# Shaping a nanobody against NifZ

How can a binder cover a surface that mixes oily and charged groups? This site on NifZ, a nitrogen fixation protein from Vibrio, is mostly strands, with aromatic and aliphatic side chains lying among acids and arginines. Burying the former is generally favorable, while burying the latter is costly unless they find polar partners.

Target sequence: MEHIVKLSKAFLIENIPDGRFRSFDGNVPEVGDVIALDQGFTFDDGKPGCLVYALGLNGQYRYEALVYETEIGDELGVK

Starting nanobody sequence: QVQLQESGGGLVQAGGSLRLSCAASGNISNVISVGWYRQAPGKERELVASIVGRFRTDYADSVKGRFTISRDNAKNTVYLQMNSLKPEDTAVYYCAASKTASPDSFEFYERNVNYWGQGTQVTVSS

The predicted pose of the binder on its target:
Amino acid sequence: MEHIVKLSKAFLIENIPDGRFRSFDGNVPEVGDVIALDQGFTFDDGKPGCLVYALGLNGQYRYEALVYETEIGDELGVK
Amino acid sequence: QVQLQESGGGLVQAGGSLRLSCAASGNISNVISVGWYRQAPGKERELVASIVGRFRTDYADSVKGRFTISRDNAKNTVYLQMNSLKPEDTAVYYCAASKTASPDSFEFYERNVNYWGQGTQVTVSS
Repeated sequence: MEHIVKLSKAFLIENIPDGRFRSFDGNVPEVGDVIALDQGFTFDDGKPGCLVYALGLNGQYRYEALVYETEIGDELGVK
Repeated sequence: QVQLQESGGGLVQAGGSLRLSCAASGNISNVISVGWYRQAPGKERELVASIVGRFRTDYADSVKGRFTISRDNAKNTVYLQMNSLKPEDTAVYYCAASKTASPDSFEFYERNVNYWGQGTQVTVSS
């Protein structure tokens, strides 16, 4: 059971290019956004990545993104 | 290792519906995307539907509006709901899973597939 993974939070510290996020209602990733960490994976260049999402104040999804671990803040209680 | 088990295939009349399931087990924590492929006799295998992350879905033009891919993370299962089936949909359907993603796009690529299911036959009679 990996329930604890869904409680992890981080910040974006780099811009995320258009090809690596899905926007809801025009929301786009911005440096400084608080994001939830969902799961890890590996980019096909061999570097570690994470699936992340941002939530609005009402719990609605703002976006979902694939980010390099180097693009998120060191935190933040993650890992 | 990841094991993929397809189910839900069978024989159905044109206009009918089927729901395929792809249950994943094993070391699945890093599976980032799942796709459904199909291969009819004498034809190349084609991507029918994919889901990357939780919400990014894509479909082949031939199935848009008729097929829906969805993911149930609690059951580690991906579904393909197939409605308004046509004889042209007759094929072996394969589940494919990937632990890698492209840095260039939020899309599913066959070159990134790490695991394949054994396939399930869908036959649509006229």

All structures and binding effects here are computed, not measured, and may be mistaken. Numbering runs sequentially along each chain, not by an antibody scheme. Each design modifies the best design so far and is compared with it; replacements are discarded unless said to carry forward.

## Design 1

Q: What is the expected affinity change with V52Y in CDR2 plus P103D and F106V in CDR3?

A: A large decrease, with no reliable bound pose. Beforehand, binder Pro103 rests on target Phe43 and Tyr68, and binder Phe106 covers target Phe21, Arg22, Glu64 and Leu66. Losing these rings may matter, but so may the added bulk at position 52.

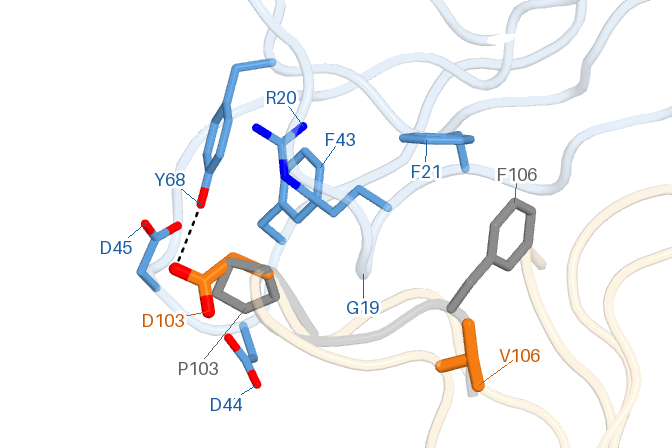
F106V and P103D near target Phe21, Phe43 and Tyr68, with old side chains gray, new ones orange and target residues blue. In every panel, a dashed line is a polar contact in that particular model; a bond that most other predictions lack is treated as absent in the text.

## Design 2

Q: How do T100S, S102N and S105P, all in CDR3, change predicted affinity?

A: They probably lower it sharply. Binder Thr100 originally leans on target Thr42 and Asp44, while both serines only graze the target. No dependable pose emerges; proline might distort the loop, but the cause is unresolved.

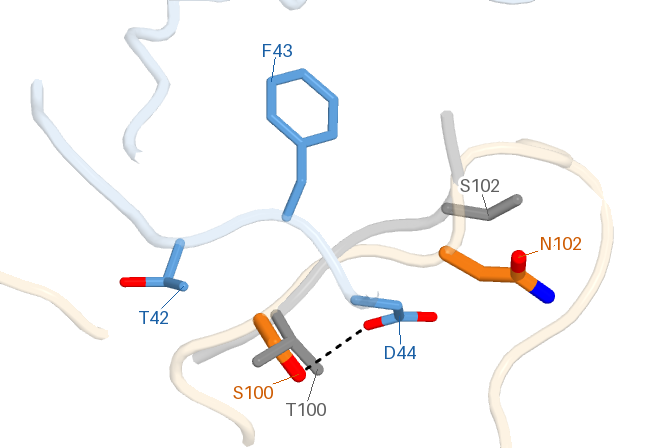
T100S and S102N beside target Thr42, Phe43 and Asp44.

## Design 3

Q: Gain, loss or no change from S29F in CDR1 with T100R and P103S in CDR3?

A: A predicted gain, and all three carry forward. Binder Ser103 gives up proline's packing, and its backbone hydrogen-bonds to target Asp44 instead of Arg20, perhaps using the NH that proline lacks. Binder Arg100 only brushes the target and Phe29 makes no lasting contact, so the credit is uncertain.

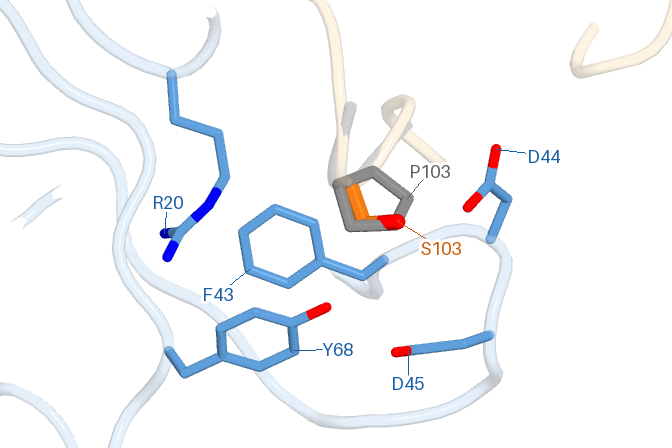
P103S among target Arg20, Phe43, Asp44 and Tyr68.

## Design 4

Q: What consequence does E107T in CDR3 have for binding?

A: Essentially none is predicted. Neither side chain stays in contact with the target, which suggests this charge is dispensable.

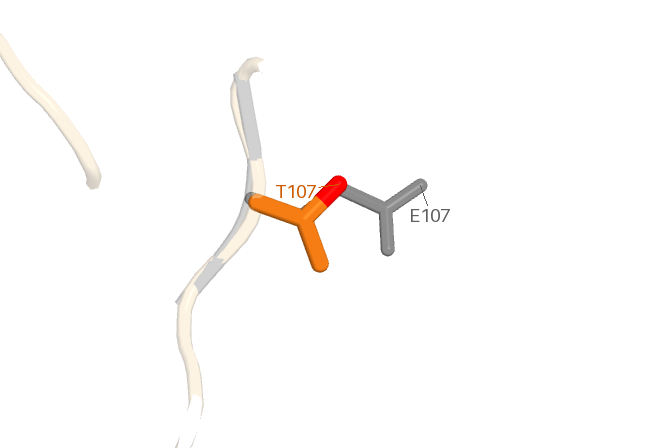
E107T, with no target residue close enough to draw.

## Design 5

Q: Are K99I, F106Y and N112K in CDR3 an upgrade for binding?

A: No, a predicted downgrade. Binder Ile99 keeps the backbone bond to target Thr42, and binder Tyr106 retains most of the ring's packing while adding a hydrogen bond to target Glu64. However, binder Lys112 loses its slight touch on target Asp44, and binder Arg111 loses its salt bridge there, which may outweigh the new bond.

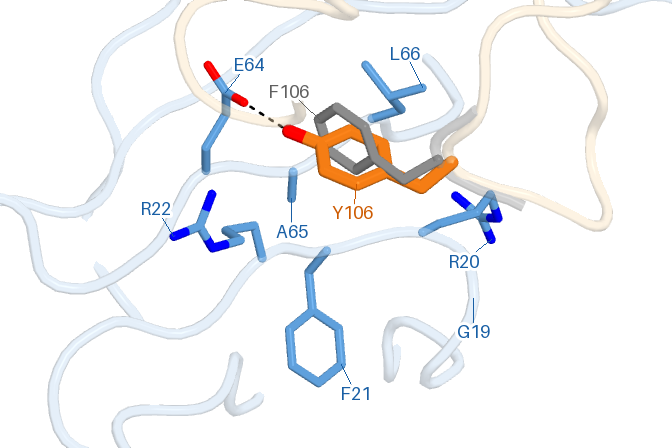
F106Y against target Phe21, Arg22, Glu64 and Leu66.

## Design 6

Q: What affinity change is expected from V31I in CDR1, V52I and T57P in CDR2, and E107T in CDR3?

A: An increase, and all four carry forward. The longer binder Ile52 reaches target Leu51, and binder Phe55 gains packing on target Leu51, Val52 and Ala65 while leaving Phe24. Better hydrophobic coverage is plausible, though no replacement is isolated. Binder Ile31 keeps its backbone bond to target Gln39; Pro57 and Thr107 make no steady contact.

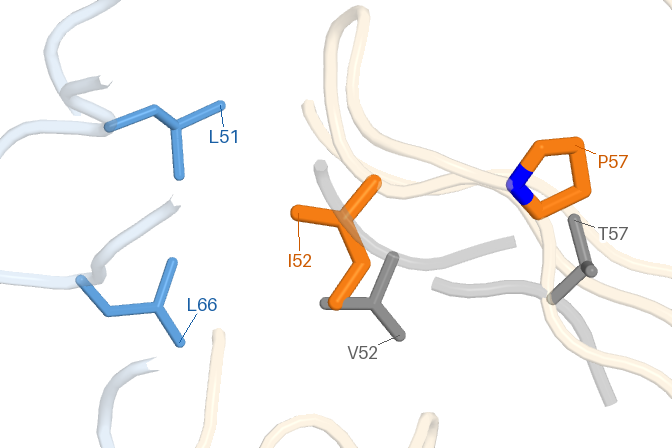
V52I and T57P with target Leu51 and Leu66.

## Design 7

Q: How does F106G in CDR3 change affinity for the target?

A: It probably lowers it, by prediction. Binder Phe106 spreads over target Arg20, Phe21, Arg22, Glu64, Ala65 and Leu66, whereas glycine offers only a backbone bond to target Gly19. The lost packing, perhaps with added loop flexibility, likely explains the cost.

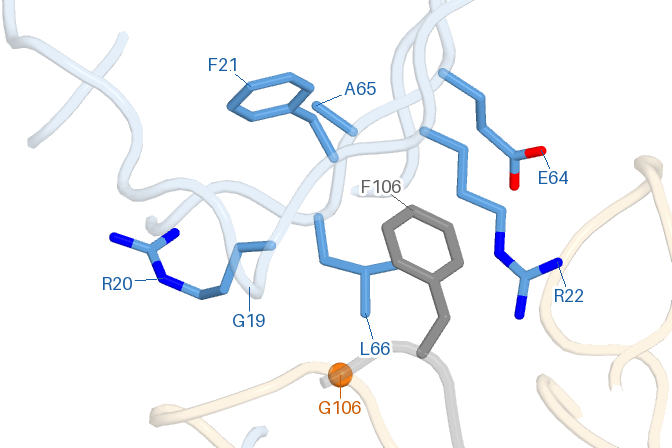
F106G beside target Gly19, Phe21, Arg22 and Leu66.

## Design 8

Q: Gain, loss or no change from I32L in CDR1 with R54Y and F55N in CDR2?

A: A predicted loss. Binder Tyr54 hydrogen-bonds to target Gln39 but cannot keep arginine's salt bridge with Asp38. Binder Asn55 bonds to target Glu64 but abandons Leu51, Val52 and Ala65, and binder Leu32 holds target Phe41 but loses Gln39. The new hydrogen bonds apparently do not compensate.

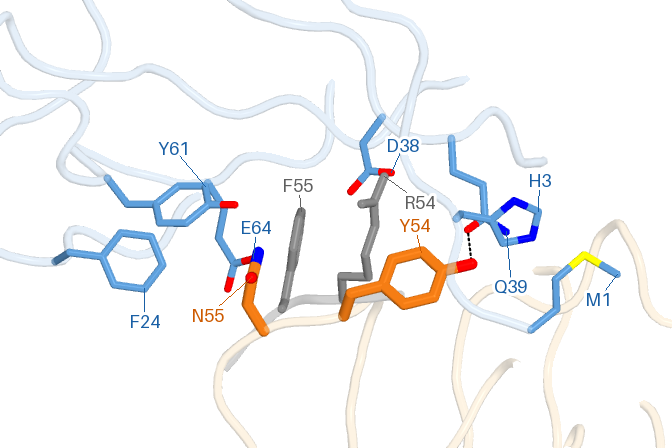
F55N and R54Y near target Asp38, Gln39 and Glu64.

## Design 9

Q: What consequence does D58G in CDR2 have for binding?

A: Binding is predicted to weaken. Binder Asp58 forms a salt bridge with target Arg22, which glycine hardly reaches. With nothing else replaced, the charge pair looks valuable.

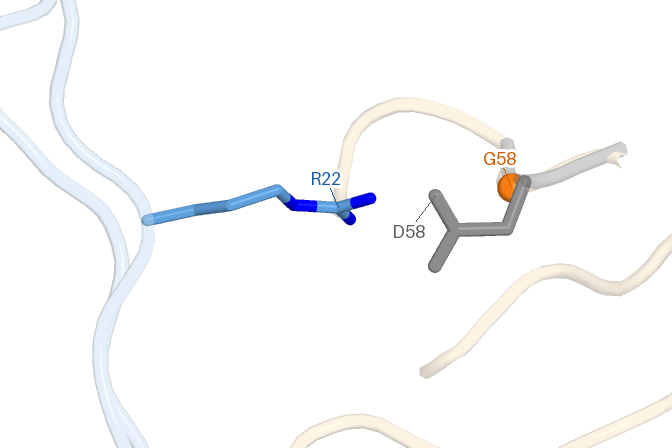
D58G opposite target Arg22.

## Design 10

Q: Are F55N and R56H in CDR2 with S103Y in CDR3 an upgrade for binding?

A: No, a steep predicted downgrade. Binder His56 adds packing on target Tyr61 and Glu64, and binder Tyr103 adds contacts with target Arg20 and Asp44. Yet binder Asn55 loses all steady contact and Ile52 leaves target Leu51, so an uncovered hydrophobic patch may be responsible.

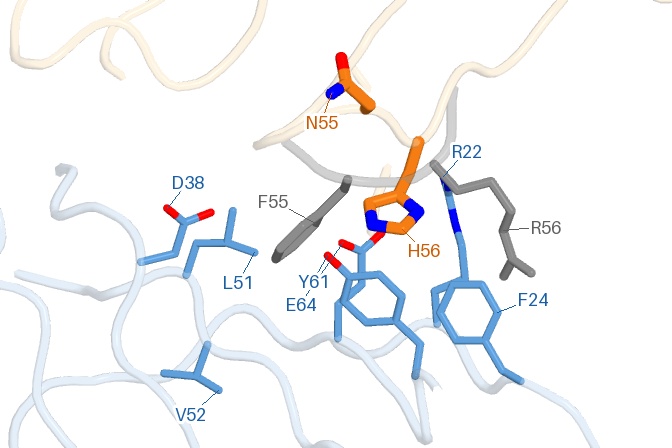
R56H and F55N near target Phe24, Leu51, Tyr61 and Glu64.

## Design 11

Q: What is the expected affinity change with R56T in CDR2 plus K99N and S102K in CDR3?

A: A large decrease. Binder Thr56 looks well placed, removing a positive charge near target Arg22 and hydrogen-bonding to Arg22 and Glu64. Positions 99 and 102 contribute little contact before or after. Binder Arg100 and Asn112 lose hydrogen bonds to target Phe43 and Asp44 respectively, but the contacts hardly explain so large a drop.

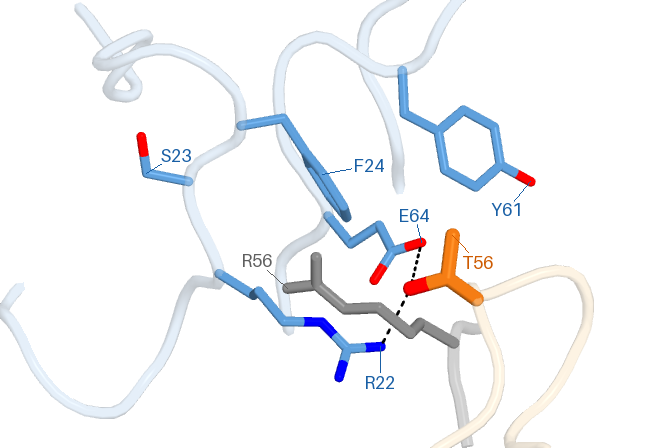
R56T among target Arg22, Phe24, Tyr61 and Glu64.

## Design 12

Q: How do R54K and D58Q in CDR2 with N112Y in CDR3 change predicted affinity?

A: They probably lower it. Binder Lys54 and Gln58 still touch target Asp38 and Arg22 respectively, but neither keeps its salt bridge. Binder Tyr112 preserves the hydrogen bond to target Asp44, while binder Arg111 loses its bridge there. Packing seems a poor substitute for these charge pairs.

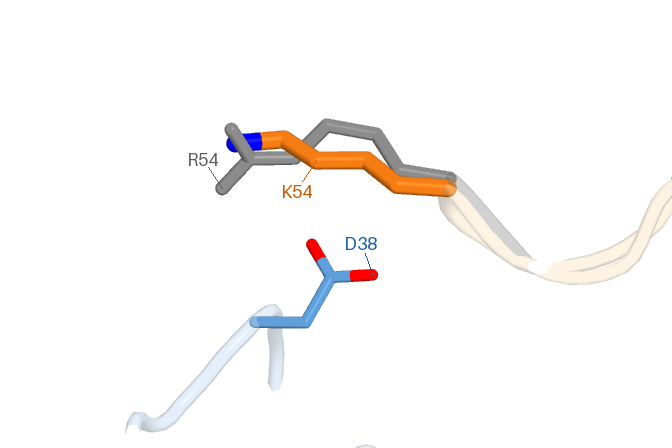
R54K beside target Asp38.

## Design 13

Q: Gain, loss or no change from I31L in CDR1 with S105T and N112R in CDR3?

A: A heavy predicted loss. Binder Leu31 loses the backbone bond to target Gln39, while binder Thr105 keeps the one to target Gly19. Binder Arg112 gains a salt bridge with target Asp44 as Arg111 loses its own, so the arginines may simply compete.

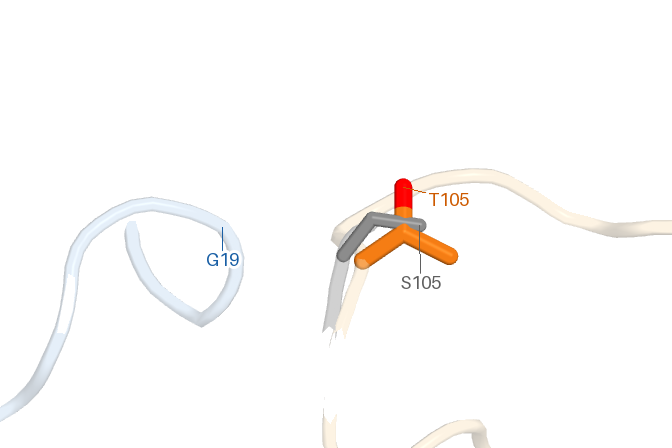
S105T beside target Gly19.

## Design 14

Q: What consequence do I31T in CDR1, F55K in CDR2, and S103Y and F106V in CDR3 have for binding?

A: Predicted binding becomes much weaker, with no trustworthy pose. Binder Phe55 and Phe106 both provide broad packing, and removing them together is a likely, though unproven, cause.

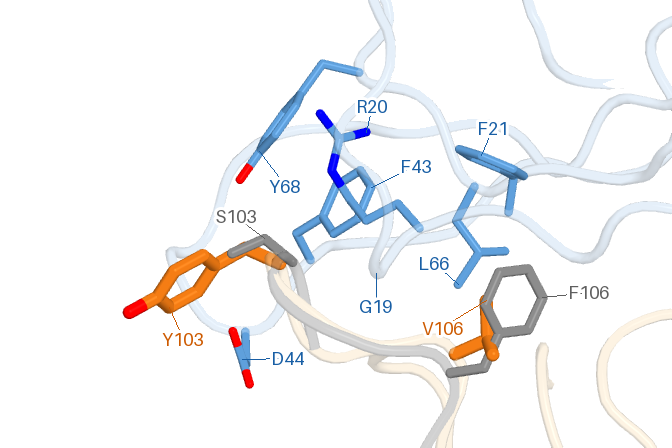
F106V and S103Y near target Phe21, Phe43, Leu66 and Tyr68.

## Design 15

Q: Is S33T in CDR1 an upgrade for binding?

A: Yes, a predicted upgrade, and it carries forward. Neither serine nor threonine steadily touches the target. Elsewhere, binder Arg54 gains a backbone bond to target Tyr53, binder Phe55 trades target Val52 for Tyr53, and binder Asn112 packs on target Asp44. The extra methyl may act indirectly by settling nearby loops.

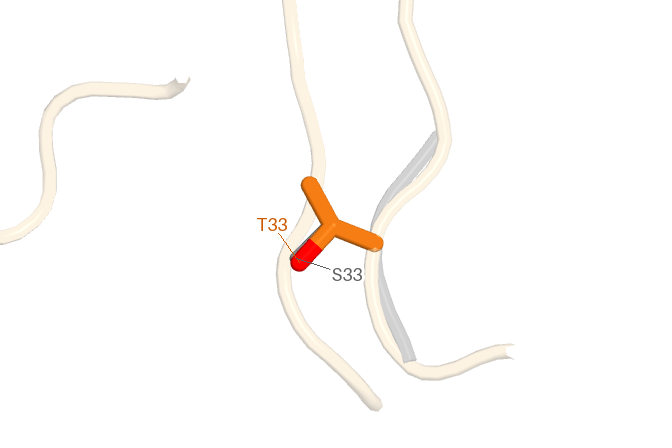
S33T, with no target residue close enough to draw.

## Design 16

Q: What is the expected affinity change for K99T in CDR3?

A: None to speak of. Both side chains only skim target Phe41 and Thr42, so lysine's length and charge seem unimportant here.

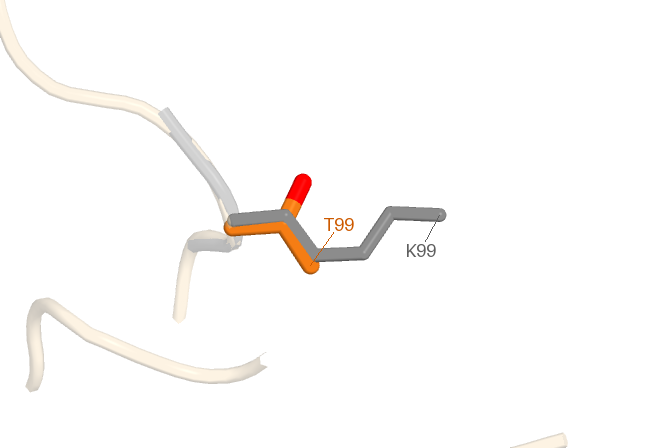
K99T, with no target residue close enough to draw.

## Design 17

Q: How do I28T in CDR1, P57I in CDR2, and R100I and S103P in CDR3 change predicted affinity?

A: They probably lower it greatly. Binder Pro103 regains target Tyr68 but loses the backbone bond to Asp44, consistent with its missing NH. Binder Ile100 packs on target Asp44, and Thr28 and Ile57 make no lasting contact. Binder Ile52 and Phe55 also leave target Leu51, so the damage may be spread across loops.

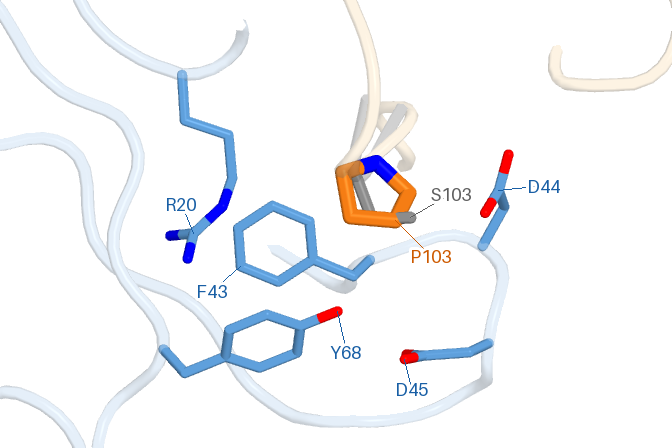
S103P among target Phe43, Asp44 and Tyr68.

## Design 18

Q: Gain, loss or no change from I52V and D58Q in CDR2 with S102Y and F106W in CDR3?

A: A large predicted loss. Binder Val52 scarcely reaches target Leu51, and binder Gln58 forfeits the salt bridge with target Arg22. Binder Tyr102 packs on target Asp44. Binder Trp106 shifts from target Gly19 and Arg20 toward Glu64 and Ala65, possibly crowding binder Phe55, which loses target Ala65 and Leu66.

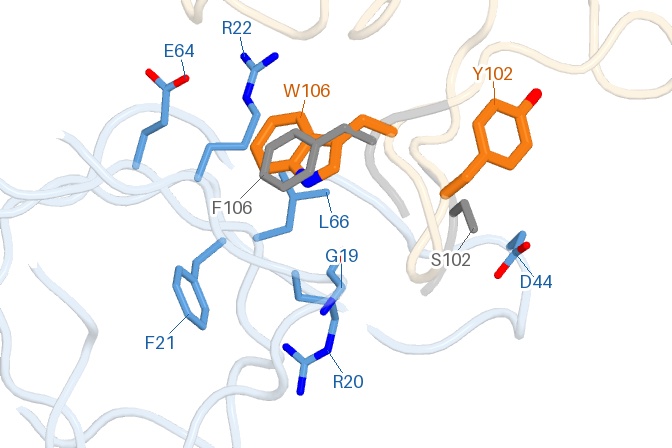
F106W and S102Y near target Phe21, Arg22, Asp44 and Leu66.

## What this target wants

Design 15 is the best overall, with a confidently modelled interface and much stronger predicted binding than the start. It carries S29F, V31I, S33T, V52I, T57P, T100R, P103S and E107T.

Final sequence: QVQLQESGGGLVQAGGSLRLSCAASGNIFNIITVGWYRQAPGKERELVASIIGRFRPDYADSVKGRFTISRDNAKNTVYLQMNSLKPEDTAVYYCAASKRASSDSFTFYERNVNYWGQGTQVTVSS

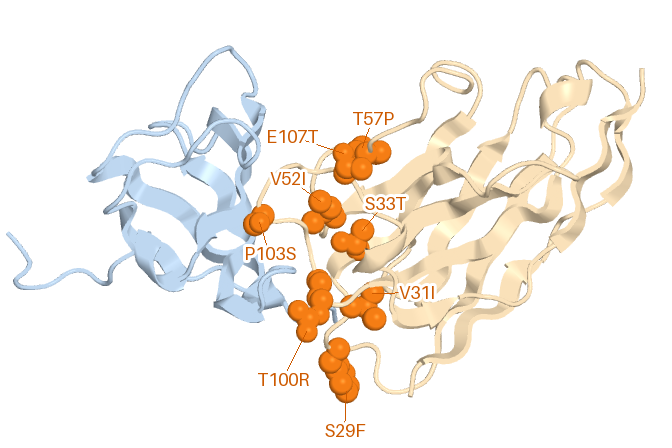
The final complex, with the target pale blue, the binder pale orange and side chains that differ from the start as orange spheres.

The predictions favor a hydrophobic center: binder Phe106 over target Phe21, Arg22 and Leu66, and binder Phe55 and Ile52 over target Leu51. Binder Ile32 and Ala101 cover target Phe41.

Around it, they favor matched charges: binder Asp58 with target Arg22, binder Arg54 with target Asp38, binder Arg56 with target Glu64, and binder Arg111 with target Asp44. That last acid also takes hydrogen bonds from binder Asn112 and the backbones of Ala101 and Ser103.

Single replacements support phenylalanine at binder position 106, aspartate at 58 and threonine at 33, and show that 99 and 107 tolerate threonine. The other preferences are less certain. The predictions argue against shrinking either central phenylalanine, trading salt bridges for neutral contacts, or adding positive charge beside binder Arg111.